# Designing a nanobody against ribonuclease VapC

The target is ribonuclease VapC from a Chloroflexota bacterium: MNTYLLDTNIVSGIIRKELAPAQRLRAAIVAEDTVYLSAVVYYECKRGLLKRDANKQMDALEHVSEELAWGDVLRKDWEDAAQSWANRFNAGAPIEDADLLIAVQAKRLNAILVTDNEKDFDGLGISIENWRKAAE

The starting nanobody, numbered sequentially along its chain: QVQLQESGGGLVQAGGSLRLSCAASGSSIRGYVLGWYRQAPGKQRELVAVILTLVSYDADSVKGRFTISRDNAKNTVYLQMDSLRPEDTAVYYCNAHRMIPNSPKYWGQGTQVTVSS

This is the structural model for those sequences.
């Protein structure tokens, strides 16, 4: 049994019914895996859809948010993200806030982070899968 | 907390069609992974089809012949079975669970489908 946490691009792909992420979500359902939707990811998806008044995709996002496990951002996630941000800044390799929050959540949940931007998360000590690629 | 009741089973000739229904009560099916399973005598129960709102899966043995669907407003999940074969003879069970850690699984009592040659 696996635990997954989906990043924003993967959730957007599921909402748009892209073949590859849909096939991987189906495999997770059949395996009875846990799949998290991060509160951060929900926020990023929702604000973009609201800006465009994309009502059908907003309805799809709400269904996804009801069906997946909800991933709250805890105080510890903020603390861990702040530490990781400082480490990356001091190393000359800054990383965006949303990516840090998602990464620390994945680590706390012992989840595989699902992303198509694998290199963005190098060195953060989390397991990665890309649902826009064939499984190896 | 959700109770499931299957209906629509019966006797049908090979090549025929049948539509199973699973009515839910006690709570809404919104947010649930819904599925159909079947068990033939002397065999283990097997997954037939499963659906979330945006994605669905059909087992290879029924792909192209069976279609799972859901109607959240009627609190019901369906299995349309076309091109039926004697090998499809089984008790069919409806199932519901959540994609969360340690989700309880809810099962219906089953409905018999018998396909004669």
């Amino acid at each position: 049994m696996n635990t997954y946490l989906l990043d924003t691009n993967i959730v957007s792909g599921i909402i748009r019914k892209e073949l590859a992420p849909a096939q991987r979500l189906r495999a997770a359902i059949v395996a009875e895996d846990t799949v998290y939707l991060s509160a951060v990811v929900y926020y990023e998806c929702k604000r973009g859809l609201l800006k465009r008044d994309a009502n059908k995709q907003m309805d799809a996002l709400e269904h996804v948010s009801e069906e997946l496990a909800w991933g709250d951002v805890l105080r510890k996630d903020w603390e861990d993200a702040a530490q990781s941000w400082a480490n990356r800044f001091n190393a000359g390799a800054p990383i965006e806030d949303a990516d840090l929050l998602i990464a620390v959540q994945a680590k706390r949940l012992n989840a595989i982070l699902v992303t198509d931007n694998e290199k963005d998360f190098d060195g953060l000590g989390i397991s990665i899968e890309n649902w826009r690629k064939a499984a190896e | 907390q959700v109770q499931l009741q299957e209906s629509g089973g019966g006797l049908v000739q090979a090549g025929g069609s049948l539509r199973l229904s699973c009515a839910a009560s006690g709570s809404s099916i919104r947010g649930y992974v819904l599925g159909w399973y079947r068990q033939a005598p002397g065999k283990q129960r097997e997954l037939v089809a499963v659906i979330l709102t945006l994605v669905s899966y059909d087992a290879d043995s029924v792909k192209g012949r069976f279609t799972i669907s859901r109607d959240n407003a009627k609190n019901t999940v369906y299995l349309q079975m076309d091109s039926l074969r004697p090998e499809d003879t089984a008790v069919y069970y409806c199932n519901a669970h959540r994609m969360i850690p340690n989700s309880p699984k809810y099962w219906g009592q089953g409905t018999q489908v018998t396909v004669s040659s």

All structures and effects of sequence changes described here come from computational prediction, not measurement.

## S to R at position 56, P to A at position 101

Problem: How do these changes in the binder's CDR2 and CDR3 affect the starting design?

Solution: They are predicted to be harmless but bring no gain, so the starting design stays. Binder R56 hydrogen-bonds through the backbone to target R26, which S56 only grazes. Binder A101 trades proline's packing on target T34 for a backbone hydrogen bond.

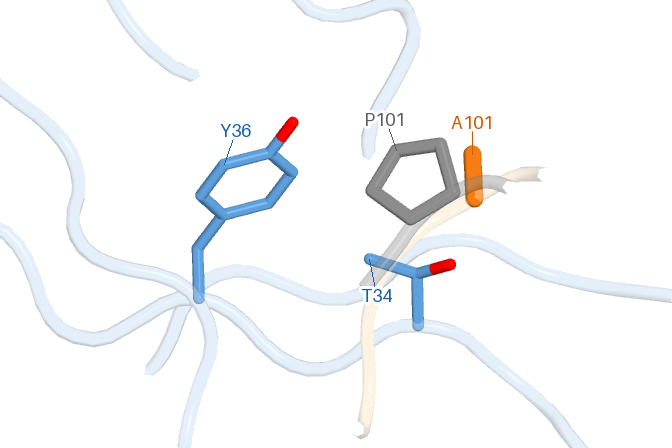
P to A at position 101 near target T34 and Y36, with the old side chain gray, the new one orange and target residues blue. In every panel, a dashed line is a polar contact in that particular model; the text follows the consensus of the predictions, so the two can differ.

## R to M at position 30, V to A at position 55

Problem: What follows from removing a CDR1 charge and shortening a CDR2 side chain?

Solution: This candidate is predicted to weaken binding and is dropped. Binder M30 cannot keep arginine's salt bridge to target E66, and A55 gives up valine's packing against target A22, L25 and R26. Either loss could be responsible.

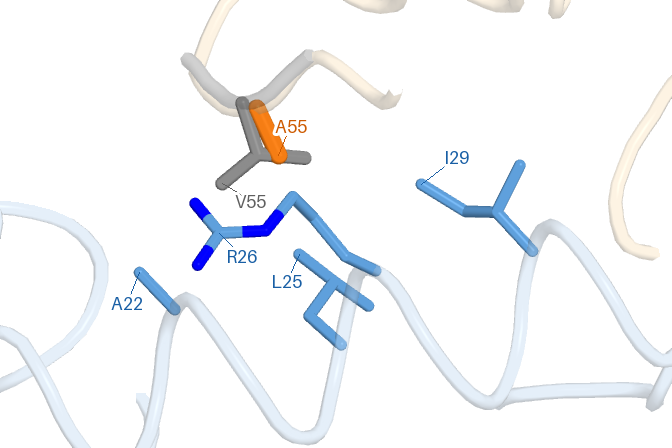
V to A at position 55, beside target A22, L25, R26 and I29.

## Y to S at position 57, R to G at position 98

Problem: Does trimming large side chains in CDR2 and CDR3 matter?

Solution: Predicted binding is about the same, and the starting design remains. Binder S57 still meets target R26 but not V30, G98 loses a hydrogen bond to the target E66 backbone, and binder M99 leaves target I29. New contacts may compensate, including binder Y37 with target E32 and binder V50 with target V30.

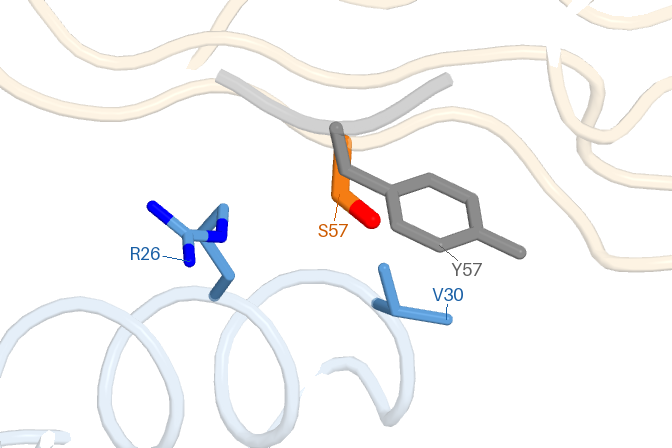
Y to S at position 57, with target R26 and V30.

## V to W at position 50, R to M at position 98

Problem: How does a CDR2 tryptophan fare alongside a CDR3 methionine?

Solution: The calculation strongly disfavors the pair, and neither is kept. Binder W50 reaches beyond target I29 to R26 and V30, but binder L47 loses target V30 and binder Y57 loses target R26, suggesting that the ring crowds its neighbors. Binder M98 loses the bond to target E66, a loss tolerated in the previous candidate.

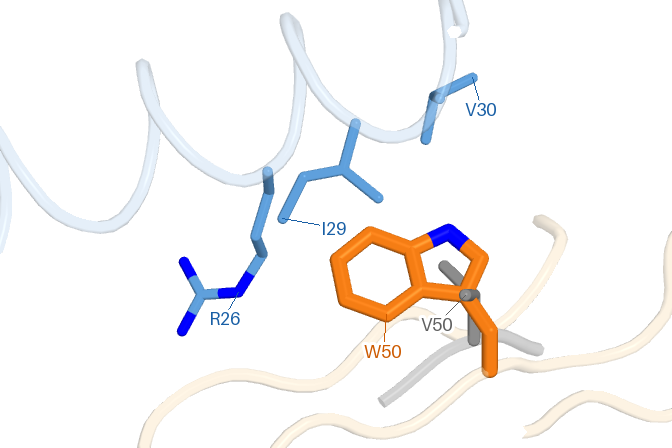
V to W at position 50, with target R26, I29 and V30.

## L to D at position 52, I to F at position 100

Problem: What happens with an acid in CDR2 and an aromatic ring in CDR3?

Solution: These changes are predicted to impair binding severely and are discarded. Like leucine, binder D52 lies against target I29 and E67, but it brings a negative charge beside the glutamate. Repulsion is a plausible cause, though binder F100, which extends from target A69 to L68, may contribute.

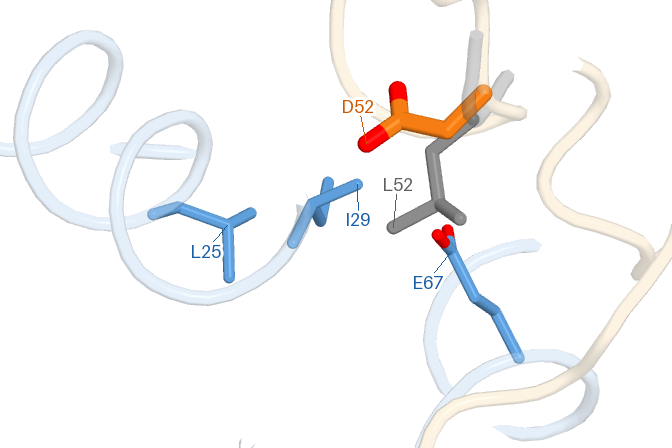
L to D at position 52, near target L25, I29 and E67.

## L to K at position 52, V to Y at position 55

Problem: How does CDR2 respond to a positive charge and a tyrosine?

Solution: The combination is predicted to be very harmful and is set aside. Binder L52 originally rests on target I29 and E67, and V55 on target A22, L25 and R26. Their replacements cannot be placed reliably, so no new contacts explain the result.

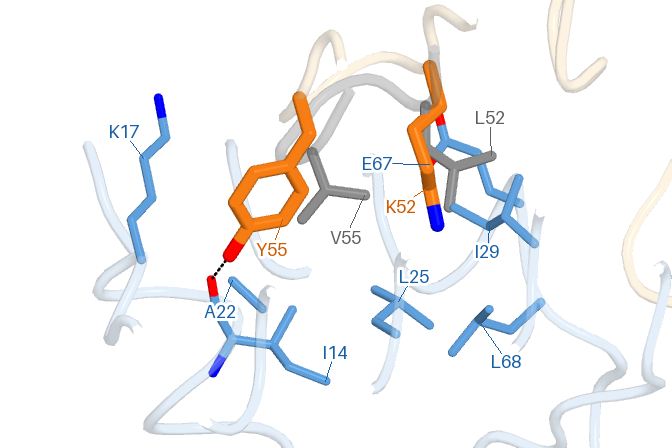
V to Y at position 55 and L to K at position 52, with target residues including A22, L25, I29 and E67.

## I to Y at position 100, P to Y at position 101

Problem: What do adjacent tyrosines in CDR3 do?

Solution: They are predicted to be neutral and are not adopted. Binder Y100 loosens isoleucine's contact with target A69, while Y101 reaches target M1 and forms a backbone hydrogen bond to target T34. Binder M99 gains target L68, so gains and losses may balance.

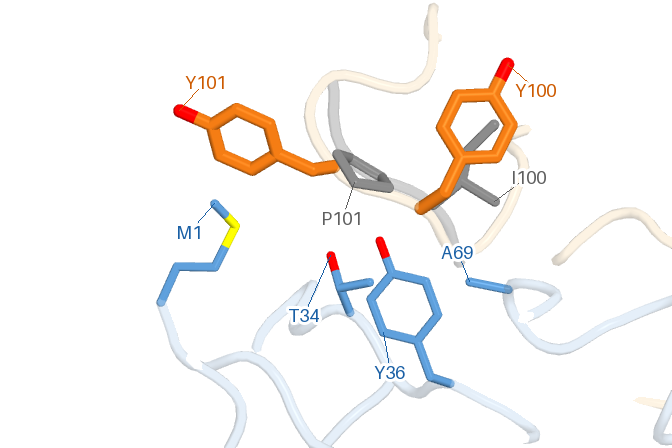
P to Y at position 101 and I to Y at position 100, with target M1, T34, Y36 and A69.

## I to V at position 100, P to L at position 101

Problem: What about aliphatic replacements at the same positions?

Solution: The calculation shows no real preference, leaving the starting design in place. Binder V100 keeps the contact with target A69, while L101 only skims target T34, where proline packs. This part of CDR3 appears tolerant of varied side chains.

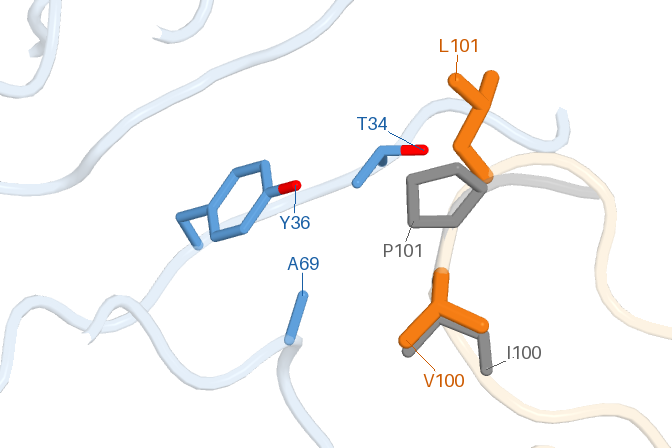
I to V at position 100 and P to L at position 101, near target T34, Y36 and A69.

## L to M at position 54, Y to L at position 57

Problem: Do these largely hydrophobic swaps in CDR2 make a difference?

Solution: Together they are predicted to weaken binding, so neither is retained. Binder L54 nestles among target I14, I15, A60 and V64, whereas M54 holds only A60. Binder L57 keeps target R26 but loses V30. Since serine at 57 also loses V30 without an overall penalty, position 54 is the likelier cause.

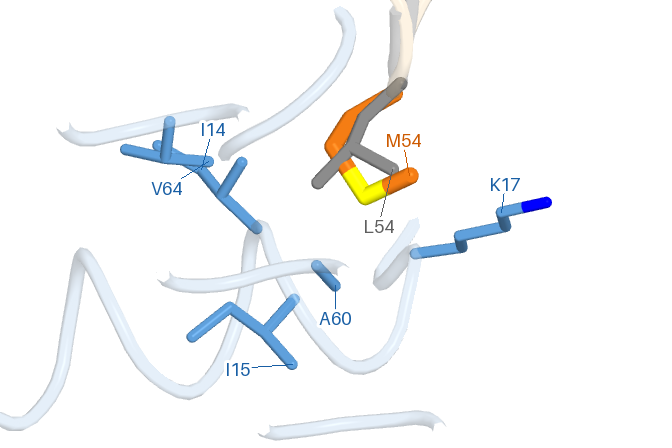
L to M at position 54, with target I14, I15, A60 and V64.

## L to M at position 52, I to G at position 100

Problem: What comes of a methionine in CDR2 and a glycine in CDR3?

Solution: This candidate is predicted to strengthen binding and becomes the best design so far. Binder M52 retains leucine's contacts with target I29 and E67, while G100 only brushes target T34 and A69. Binder R30 gains packing on target H63 and E66, and binder M99 replaces P101 against target T34. Added flexibility may let the loops settle, but neither change can be credited alone.

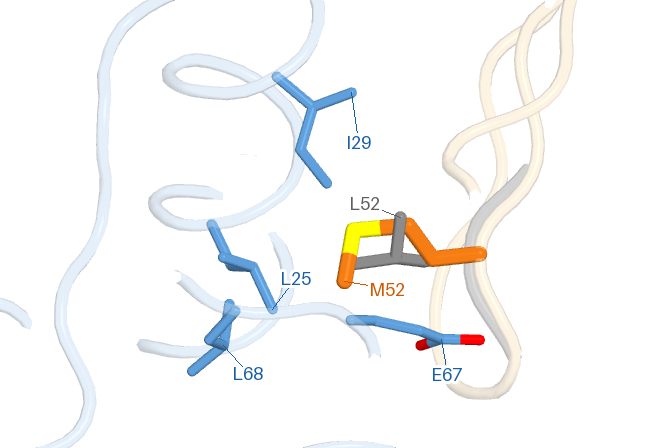
L to M at position 52, beside target L25, I29, E67 and L68.

## L to I at position 54, K to R at position 105

Problem: With binder M52 and G100 carried forward, how do these conservative changes fare?

Solution: Predicted binding hardly moves, and they are not kept. In CDR2, binder I54 holds target I14 and V64 but loses A60. In CDR3, binder R105 preserves the salt bridge to target E32 and adds packing there, perhaps offsetting that loss.

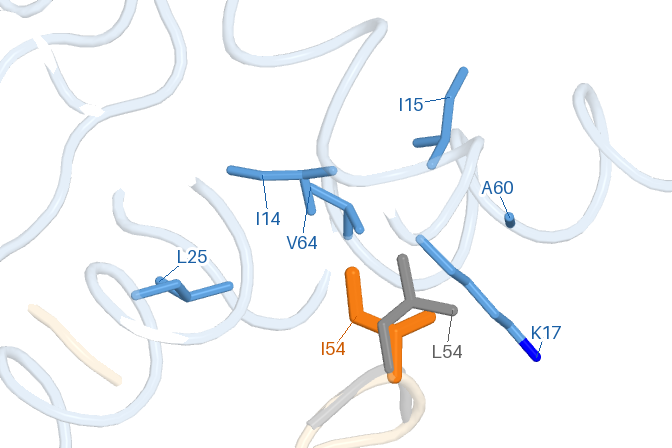
L to I at position 54, with target residues including I14, A60 and V64.

## R to Y at position 30, S to E at position 56

Problem: What is the effect of a CDR1 tyrosine with a CDR2 glutamate?

Solution: The pair is predicted to weaken binding greatly and is dropped. Binder Y30 still lies against target H63 and E66 but lacks the salt bridge. Binder E56 gains a backbone hydrogen bond to target R26, while binder M99 leaves target T34. As with M30, losing the positive charge may be costly.

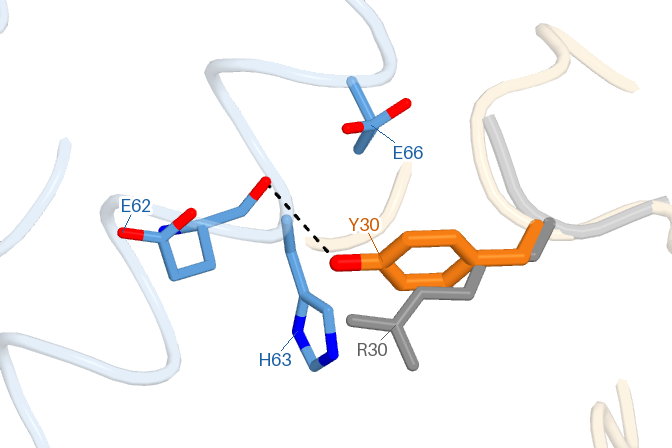
R to Y at position 30, near target E62, H63 and E66.

## S to D at position 56, G to S at position 100

Problem: How do a CDR2 aspartate and a CDR3 serine compare with the best design so far?

Solution: They are disfavored by the calculation and left out. Binder D56 gains a backbone hydrogen bond to target R26, and S100 sits more closely on target A69 than glycine does. Binder M99 loses target T34 but bonds to the target E67 backbone. These contacts do not clearly explain the decline.

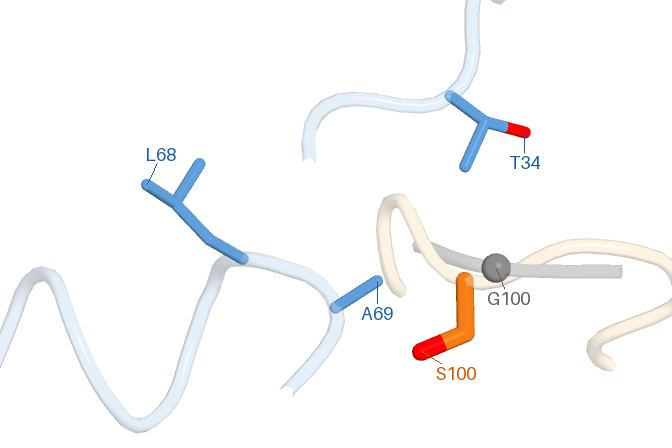
G to S at position 100, with target T34, L68 and A69.

## G to Y at position 31, V to F at position 33

Problem: What happens when small CDR1 residues become aromatic?

Solution: The changes are predicted to be very harmful and are discarded. Binder Y31 and F33 press on target E66 and E67 respectively, where their predecessors scarcely reach the target. However, binder R30 loses its packing on target H63 and E66, and binder L54 loses target I14. The added bulk may displace established contacts.

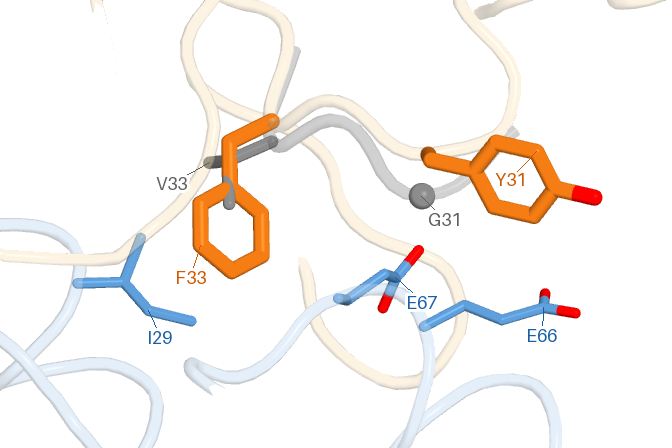
G to Y at position 31 and V to F at position 33, with target I29, E66 and E67.

## V to I at position 33, H to R at position 97

Problem: What do an isoleucine in CDR1 and an arginine in CDR3 do?

Solution: They are predicted to improve binding, and both join the best design so far. Binder I33 rests against target I29, which valine only grazes. Binder H97 has no stable target contact, but R97 hydrogen-bonds to the target I29 backbone and lies against E32. Binder M52 also gains target L25. Extra reach may help at either changed position.

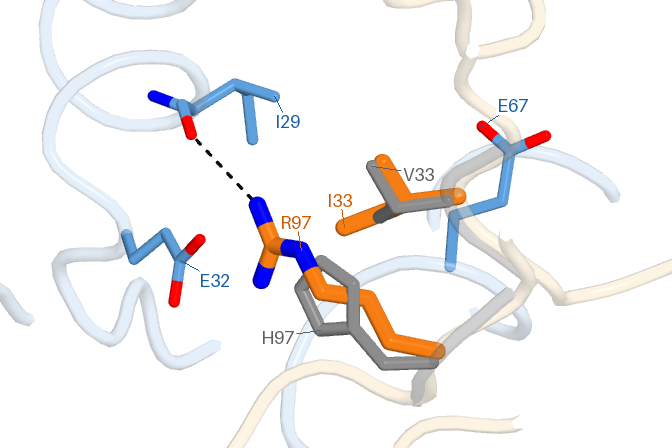
V to I at position 33 and H to R at position 97, near target I29, E32 and E67.

## M to F at position 52, S to G at position 56

Problem: How does CDR2 take a ring at one position and a glycine at another?

Solution: This candidate is strongly disfavored by the calculation and is not adopted. Binder F52 keeps target L25 and I29 but trades E67 for R26, while G56 loses serine's backbone hydrogen bond to target R26. Binder L54 loses target I14 and A60, and binder R30 loses target H63, suggesting that the loops shift.

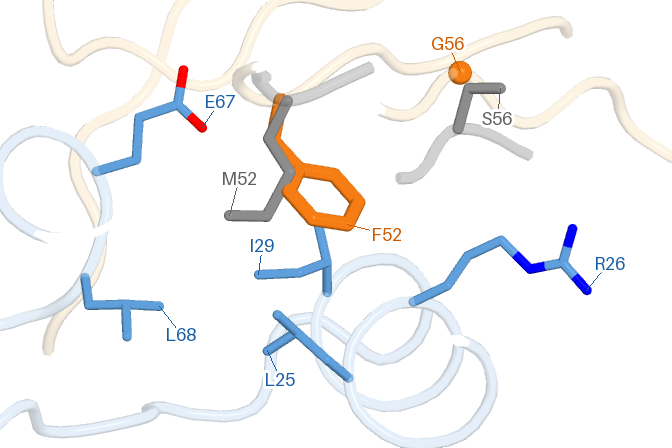
M to F at position 52 and S to G at position 56, with target L25, R26, I29 and E67.

## T to V at position 53, R to P at position 97

Problem: What follows from a valine in CDR2 and a proline in CDR3?

Solution: The changes are predicted to impair binding sharply and are rejected. Neither new residue can be positioned with confidence, so any explanation is tentative. Binder T53 packs against target H63 and hydrogen-bonds to target E67 through both backbone and hydroxyl, and valine lacks that hydroxyl. Proline cannot supply binder R97's hydrogen bond to target I29 and may distort the loop.

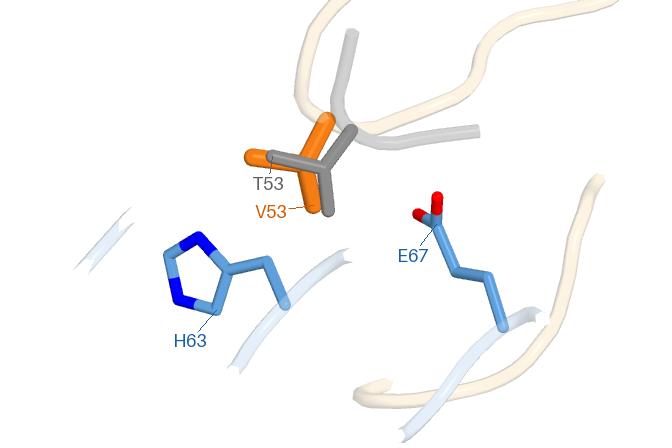
T to V at position 53, beside target H63 and E67.

## What this target wants from a binder

The best design overall is predicted to bind far better than the start. It carries V to I at position 33, L to M at position 52, H to R at position 97 and I to G at position 100.

Its sequence is: QVQLQESGGGLVQAGGSLRLSCAASGSSIRGYILGWYRQAPGKQRELVAVIMTLVSYDADSVKGRFTISRDNAKNTVYLQMDSLRPEDTAVYYCNARRMGPNSPKYWGQGTQVTVSS

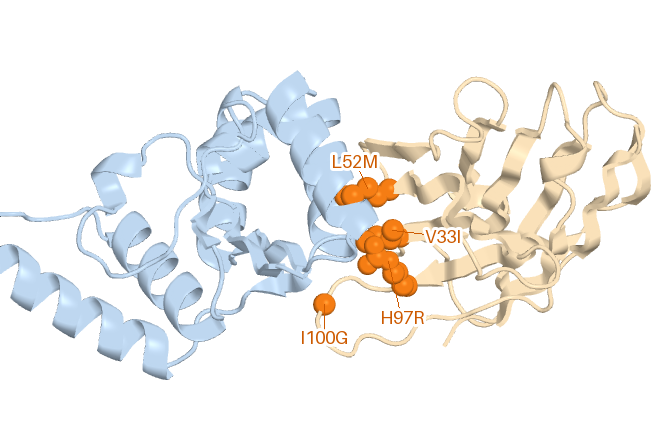
The final complex, with the target pale blue, the binder pale orange and side chains that differ from the start as orange spheres.

The predictions favor a largely hydrophobic CDR2 against the target's helices. Binder V50 and M52, joined by I33 from CDR1, gather around target I29. Binder V55 covers target A22, L25 and R26, while a branched leucine or isoleucine at binder position 54 suits the patch around target I14 and V64.

Around this core, they favor polar partners for the target's glutamates: binder R30 for target E66, binder T53 and framework R70 for target E67, and lysine or arginine at binder position 105 for target E32. Binder R97 reaches the target I29 backbone, and binder M99 rests on target T34, V35 and L68. Binder positions 100 and 101 tolerate variety in the starting design, though the best design has glycine at 100.

Because the changes come in pairs, individual preferences remain inferences. The calculation disfavors candidates with a charge or ring at binder position 52, bulky aromatics at 31, 33 or 50, or an acid at 56, as well as those that give up R30, V55, or T53 and R97 together.